# Point mutations in a minibinder against human beta-nerve growth factor

The starting design was a 71-residue minibinder with two helices joined by a loop. It could not be placed reliably on its target, human beta-nerve growth factor. All structures and changes in binding described here were computed, and none was measured experimentally.

Target sequence: SSSHPIFHRGEFSVCDSVSVWVGDKTTATDIKGKEVMVLGEVNINNSVFKQYFFETKCRDPNPVDSGCRGIDSKHWNSYCTTTHTFVKALTMDGKQAAWRFIRIDTACVCVLSRKAVRRA

Starting binder sequence: MQTAEELIKEYMEVLKEKQEAYDKVYRKKEYGSGDKSKEELEEELAKMRKEFLESQEEFVDKVAKLQEQNQ

The predicted pose of the binder on its target:
């Protein structure tokens, strides 16, 4: 996996992400928020099929101690969070396979909120 | 002529090759110094992801239908 932020020349990532091919997913949340079983490993004799998904998620919700990199921590709370999208996947509905939209991790973004300390 | 087992093995090799091709381009984007910009490489990666997932969708549908026919 990638362990270093983007670099040099004055540009830095506000949040660090990791992208992976996921071939061991067995459960997922569908578009209605319900947990469904994902059709994964299918054994026919010695052959194993895996259904793959491409996911991108945050490496760390707090790349620096105060949250997102490059945010004025005096005035803002911040953290990095993984966002989601829905993709078509073959799932199990009882003993029958069915296509459903399932939630997968798709990006990492910084979320800001105002600090309550300023209320004084 | 072709059994379900043979079809699965054949397709799993295709998927593996596509993943390896993807990883090669991904590394070029992250660590390489080539002629293509990071934006051009990211566009290429997006196309490869789409094509991989579309191929998988078609194959998975075939496998599911074959399993239902045998039950």
């Amino acid at each position: 996996s990638s362990s270093h932020p983007i670099f040099h020349r004055g540009e830095f990532s506000v949040c660090d992400s990791v992208s992976v091919w996921v071939g061991d997913k067995t459960t997922a949340t569908d578009i209605k928020g319900k947990e469904v079983m994902v059709l994964g490993e299918v054994n026919i004799n010695n052959s194993v099929f895996k259904q793959y998904f491409f996911e991108t998620k945050c490496r760390d919700p707090n790349p620096v101690d105060s949250g997102c990199r490059g945010i004025d921590s005096k005035h803002w709370n911040s953290y990095c969070t993984t966002t989601h999208t829905f993709v078509k996947a073959l799932t199990m509905d009882g003993k029958q396979a069915a296509w459903r939209f399932i939630r997968i991790d798709t990006a990492c973004v910084c979320v800001l909120s105002r600090k309550a300390v300023r209320r004084a | 002529m072709q059994t379900a087992e043979e079809l699965i093995k054949e397709y799993m090799e295709v998927l593996k090759e596509k993943q390896e091709a993807y990883d090669k381009v991904y590394r070029k984007k992250e660590y390489g110094s080539g002629d293509k910009s990071k934006e051009e490489l990211e566009e290429e990666l997006a196309k490869m992801r789409k094509e991989f997932l579309e191929s998988q969708e078609e194959f998975v549908d075939k496998v599911a239908k074959l399993q239902e026919q045998n039950q």

Each mutant was made from, and compared with, the current lead, meaning the best design up to that point.

## 1. R49V

R49V left computed binding as poor as before, and the starting design remained the current lead. The mutation replaced a long, positively charged side chain in helix 2 with a small hydrophobic one. Neither version had a dependable pose, so their contacts could not be compared.

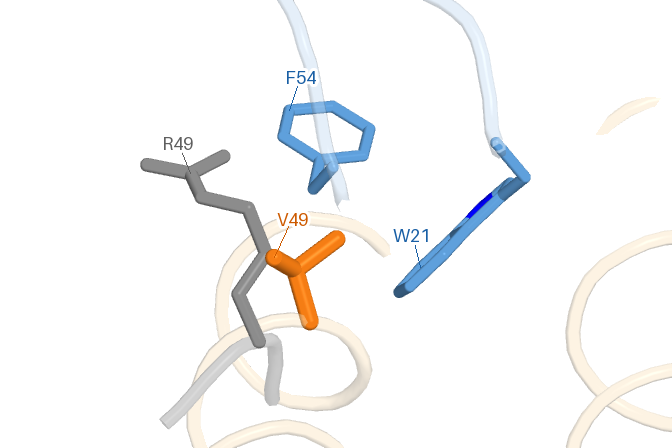
R49V is shown with target W21 and F54, with the old side chain in gray, the new one in orange and target residues in blue. These views use one predicted model apiece and draw its polar contacts as dashes; some don't hold up in repeat predictions, and the text doesn't count them.

## 2. Y22I

Y22I ranked far better and became the current lead. The binder now adopted a defined pose, with I22 in helix 1 resting against target W21 and F54. Isoleucine is smaller than tyrosine and lacks its hydroxyl, so it may fit this aromatic patch without crowding it or burying a polar group.

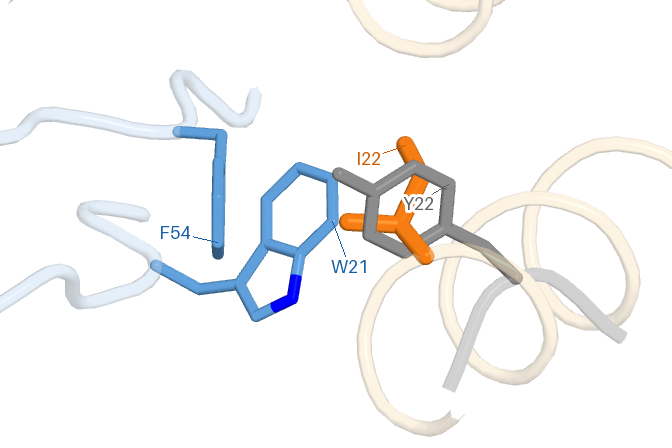
Y22I is shown with target W21 and F54.

## 3. R49Q

With R49Q, computed binding went up, and the mutation was carried forward. The arginine had lain against target F54 and hydrogen-bonded to the backbones of target F54 and T106, as well as the T106 side chain. Glutamine kept only the two interactions with F54, and a backbone hydrogen bond from binder K38 to target E11 also disappeared. These losses do not explain the gain, although a shorter, neutral side chain may be easier to accommodate beside the aromatic ring.

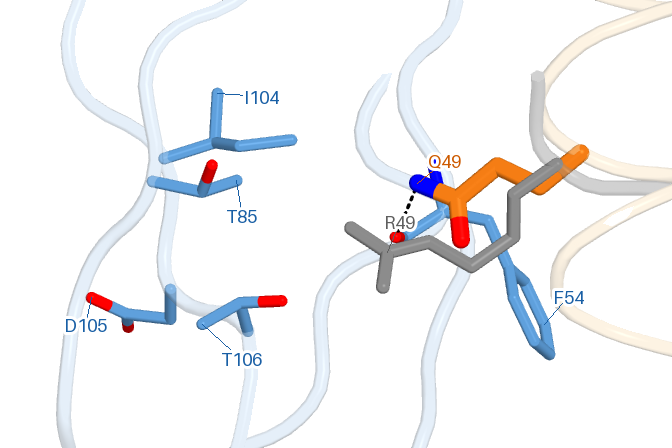
R49Q is shown with target F54, T85, I104, D105 and T106.

## 4. D23Y

The predicted effect of D23Y was strongly negative. In helix 1, D23 had accepted a hydrogen bond from target W21, whereas tyrosine found no lasting partner. Binder Q56 also lost its packing against target Y52, and new contacts from binder I8, Y11 and L15 did not compensate. The short carboxylate probably meets the tryptophan's indole NH in a way that a bulky ring cannot.

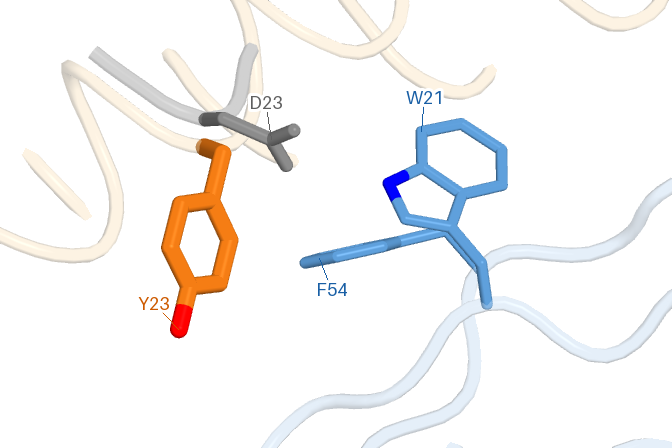
D23Y is shown with target W21 and F54.

## 5. I8W

I8W ranked worse than the current lead. At this site early in helix 1, both side chains lay against target I44 and S47, so the larger ring reached no new partner. Binder L15, K29 and K36 gained contacts elsewhere. The cause of the decline was unclear, but tryptophan may fit this spot less comfortably.

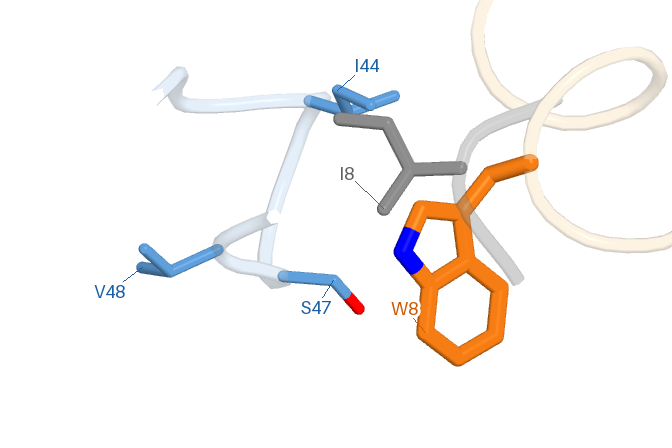
I8W is shown with target I44, S47 and V48.

## 6. Q56K

Computed binding went down sharply with Q56K. From helix 2, the glutamine had fitted against target Q51 and Y52 and hydrogen-bonded to the Y52 backbone. The mutant could no longer be placed with confidence. A neutral amide can both donate and accept hydrogen bonds, which likely suits this stretch of backbone better than lysine's charged, donor-only tip.

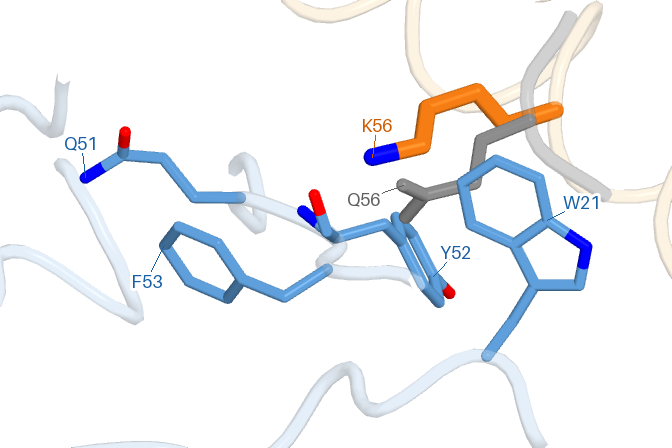
Q56K is shown with target W21, Q51, Y52 and F53, with the old binder laid onto the new pose.

## 7. Y11F

Y11F ranked far worse. The helix 1 tyrosine had only grazed target F49, while phenylalanine packed against it and the pose shifted. Binder E5 and M12 gained contacts around target I44, N45 and S47. However, binder I8, Q19 and I22 lost their packing against target I44, W21 and F54, respectively. Removing one hydroxyl seems to have favored local hydrophobic contact at the expense of the wider interface.

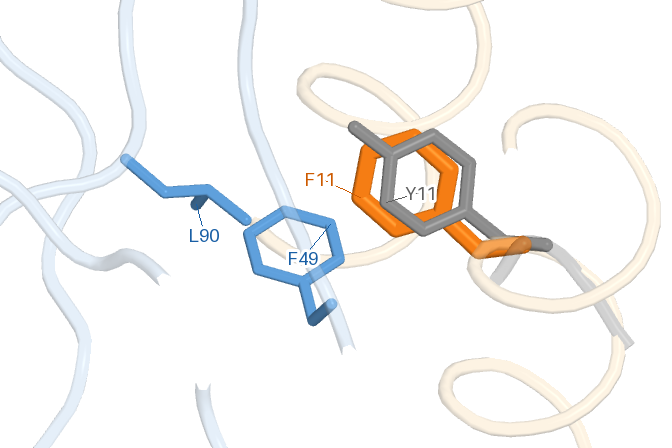
Y11F is shown with target F49 and L90, with the old binder superimposed on the new pose.

## 8. K29Y

K29Y had a large negative predicted effect. The lysine, in helix 1, had made no consistent contact with the target, yet replacing it with tyrosine left the binder without a reliable pose. No direct interaction of the lysine accounted for this result.

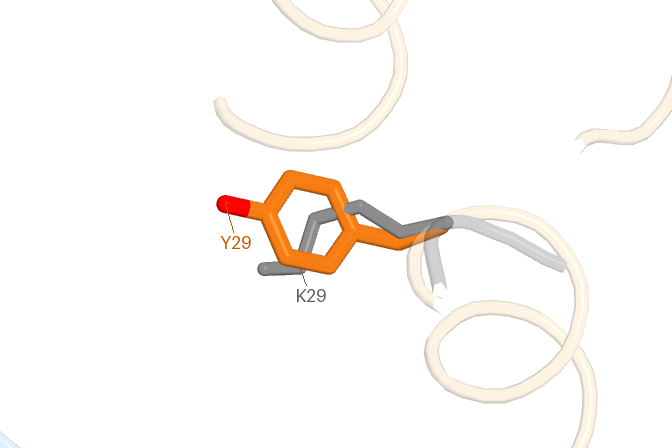
K29Y is shown with no target residue close enough to be drawn.

## 9. D23E

With D23E, computed binding went down. Glutamate preserved both the charge and the hydrogen bond to target W21, and binder I8, Y11 and E30 picked up contacts. The extra methylene may have made that bond less favorable in geometry or more costly to hold in place. Together with D23Y, this suggested that length matters here as well as hydrogen bonding.

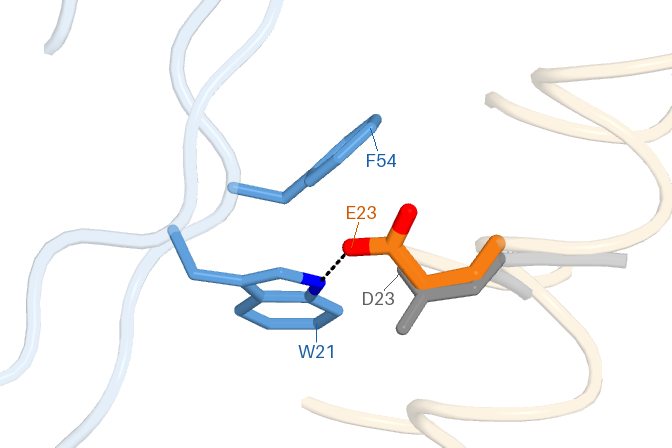
D23E is shown with target W21 and F54.

## 10. E57R

E57R ranked far worse than the current lead. The helix 2 glutamate had rested against target K88 and W99, and with arginine the binder's placement became uncertain. The charge reversal would put a positive group beside the target lysine, making repulsion a plausible cause.

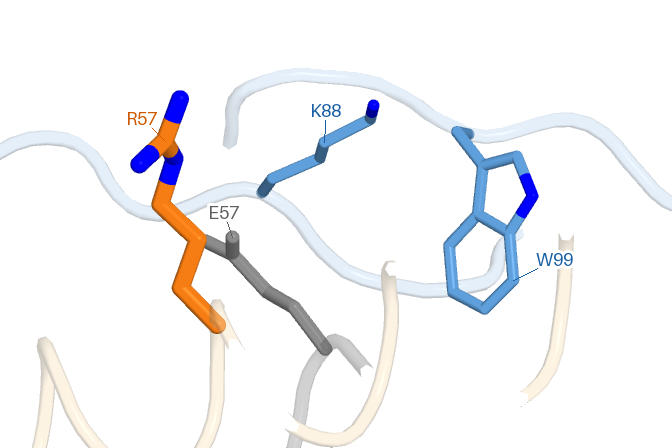
E57R is shown with target K88 and W99.

## 11. Q19M

The predicted effect of Q19M was slightly positive, and it joined Y22I/R49Q in the current lead. Glutamine at this helix 1 position had packed against target W21 alone, whereas methionine also reached target Y52. A flexible, nonpolar side chain probably conforms to these rings a little better than a polar amide does.

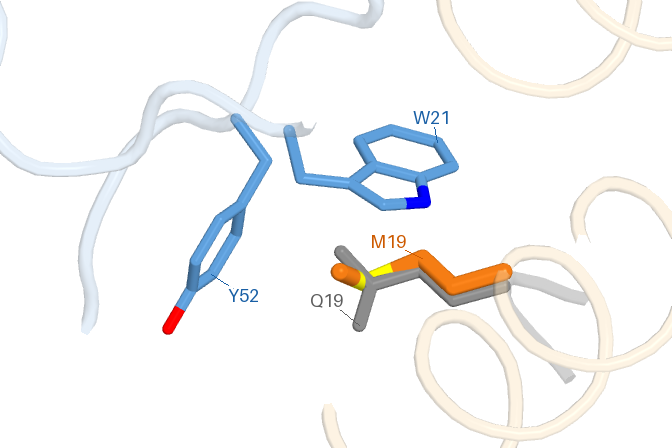
Q19M is shown with target W21 and Y52.

## 12. K29Y

K29Y, now made in the Y22I/R49Q/Q19M background, left computed binding about the same and was not retained. Lysine had only brushed target I6 and S17, while tyrosine settled against target F7. Binder Y11 and M12 gained contacts, but others were lost, including the salt bridge from binder E57 to target K88. The contrast with mutant 8 suggested that M19 made the pose more tolerant of this substitution.

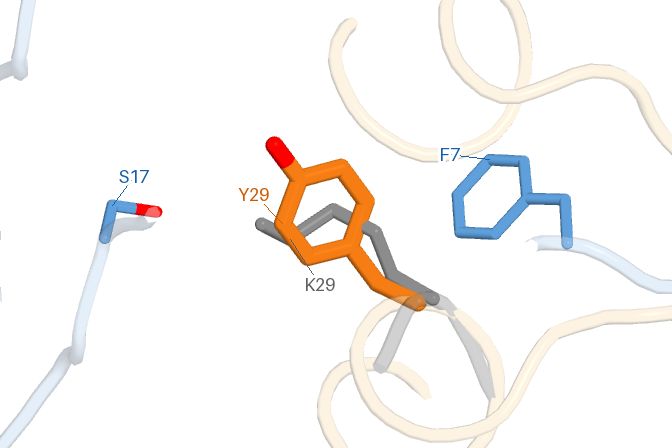
K29Y is shown with target F7 and S17.

## 13. I8K

I8K ranked about level with the current lead and was not adopted. Lysine kept the isoleucine's contact with target S47 and exchanged target I44 for F49. Among other adjustments, binder A4 met target I44, while binder V60 lost contact with target F49. Lysine's flexible hydrocarbon stem may stand in for isoleucine more readily than the rigid tryptophan ring did.

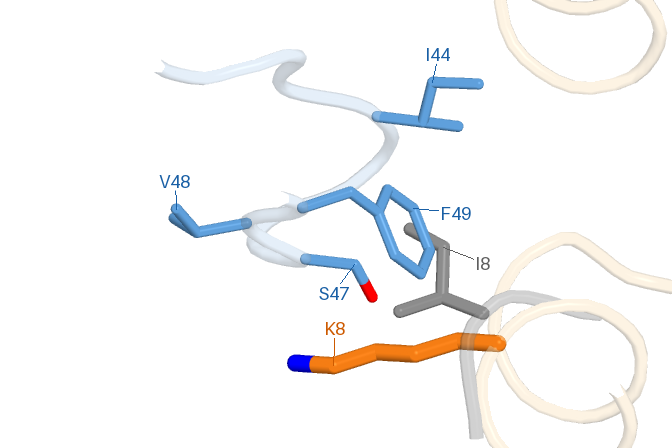
I8K is shown with target I44, S47, V48 and F49.

## 14. D61I

Computed binding went down with D61I. At this helix 2 position, both side chains made only marginal contact with target W99, so the added hydrophobic surface found little to pack against. Binder E5 gained hydrogen bonds to target N46, and binder L15 reached target F49. The contacts offered no clear reason for the decline.

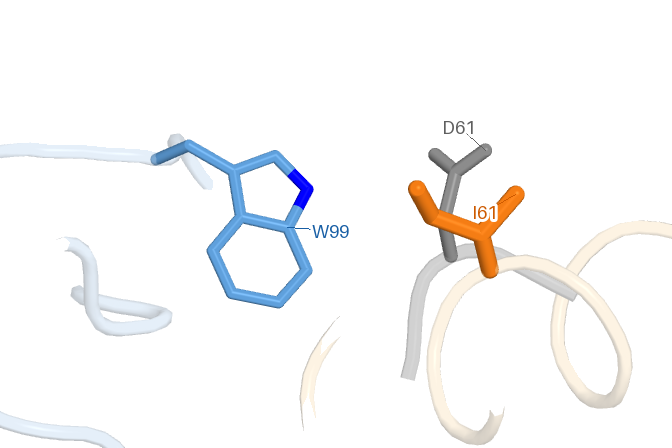
D61I is shown with target W99.

## 15. E30K

The predicted effect of E30K was roughly neutral, and the current lead stayed in place. The helix 1 glutamate had skimmed target I6, S17 and R59, while lysine just reached target P5. Binder E5, Y31 and D35 gained contacts, and binder L53 lost its packing against target F53. This position was probably too peripheral for its charge to matter much.

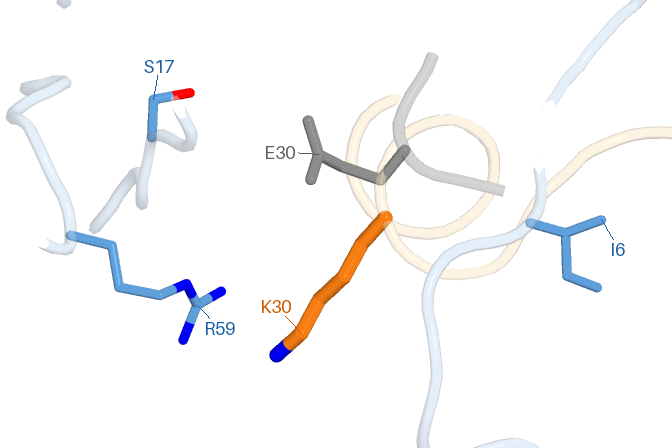
E30K is shown with target I6, S17 and R59.

## Final design and interface preferences

The best design overall was Q19M/Y22I/R49Q, which ranked far better than the start and had a confidently predicted interface.

Final binder sequence: MQTAEELIKEYMEVLKEKMEAIDKVYRKKEYGSGDKSKEELEEELAKMQKEFLESQEEFVDKVAKLQEQNQ

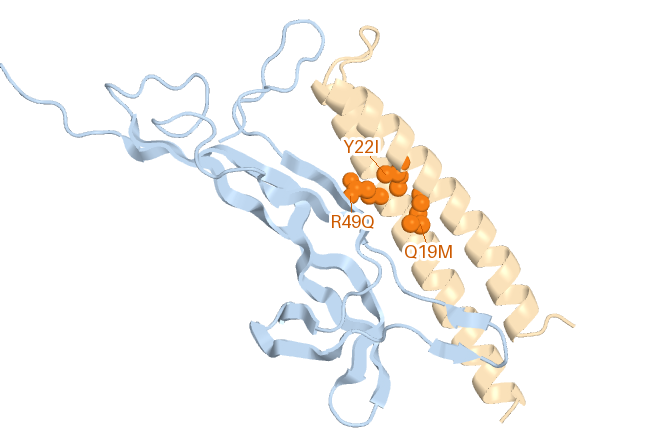
The final complex is shown with the target in pale blue, the binder in pale orange and the side chains that differ from the start as orange spheres.

The predictions favor a binder that covers the target's aromatic W21, Y52 and F54 with nonpolar side chains. Isoleucine at binder position 22 gave the largest gain, and methionine at 19 added a little. Binder Y26 and F52 also covered this patch, while binder L53, F59 and V60 extended the packing across target F49, F53, V87, L90 and W99. Those five binder positions were not mutated, so their importance is inferred from the structure alone.

Around this core, the predictions favor specific polar residues on the binder: a short aspartate at 23 for target W21, glutamine at 56 for the target Y52 backbone, glutamate at 57 opposite target K88, and glutamine over arginine at 49 beside target F54.

They disfavor positive charge at binder positions 56 and 57, larger side chains at 23, phenylalanine in place of tyrosine at 11, tryptophan at 8 and isoleucine at 61. Lysine was tolerated at 8 and 30, and tyrosine at 29 only once M19 was present. Several mutants gained contacts yet ranked worse, so the predictions favor preserving the fit of the core and its polar partners over simply touching more of the target.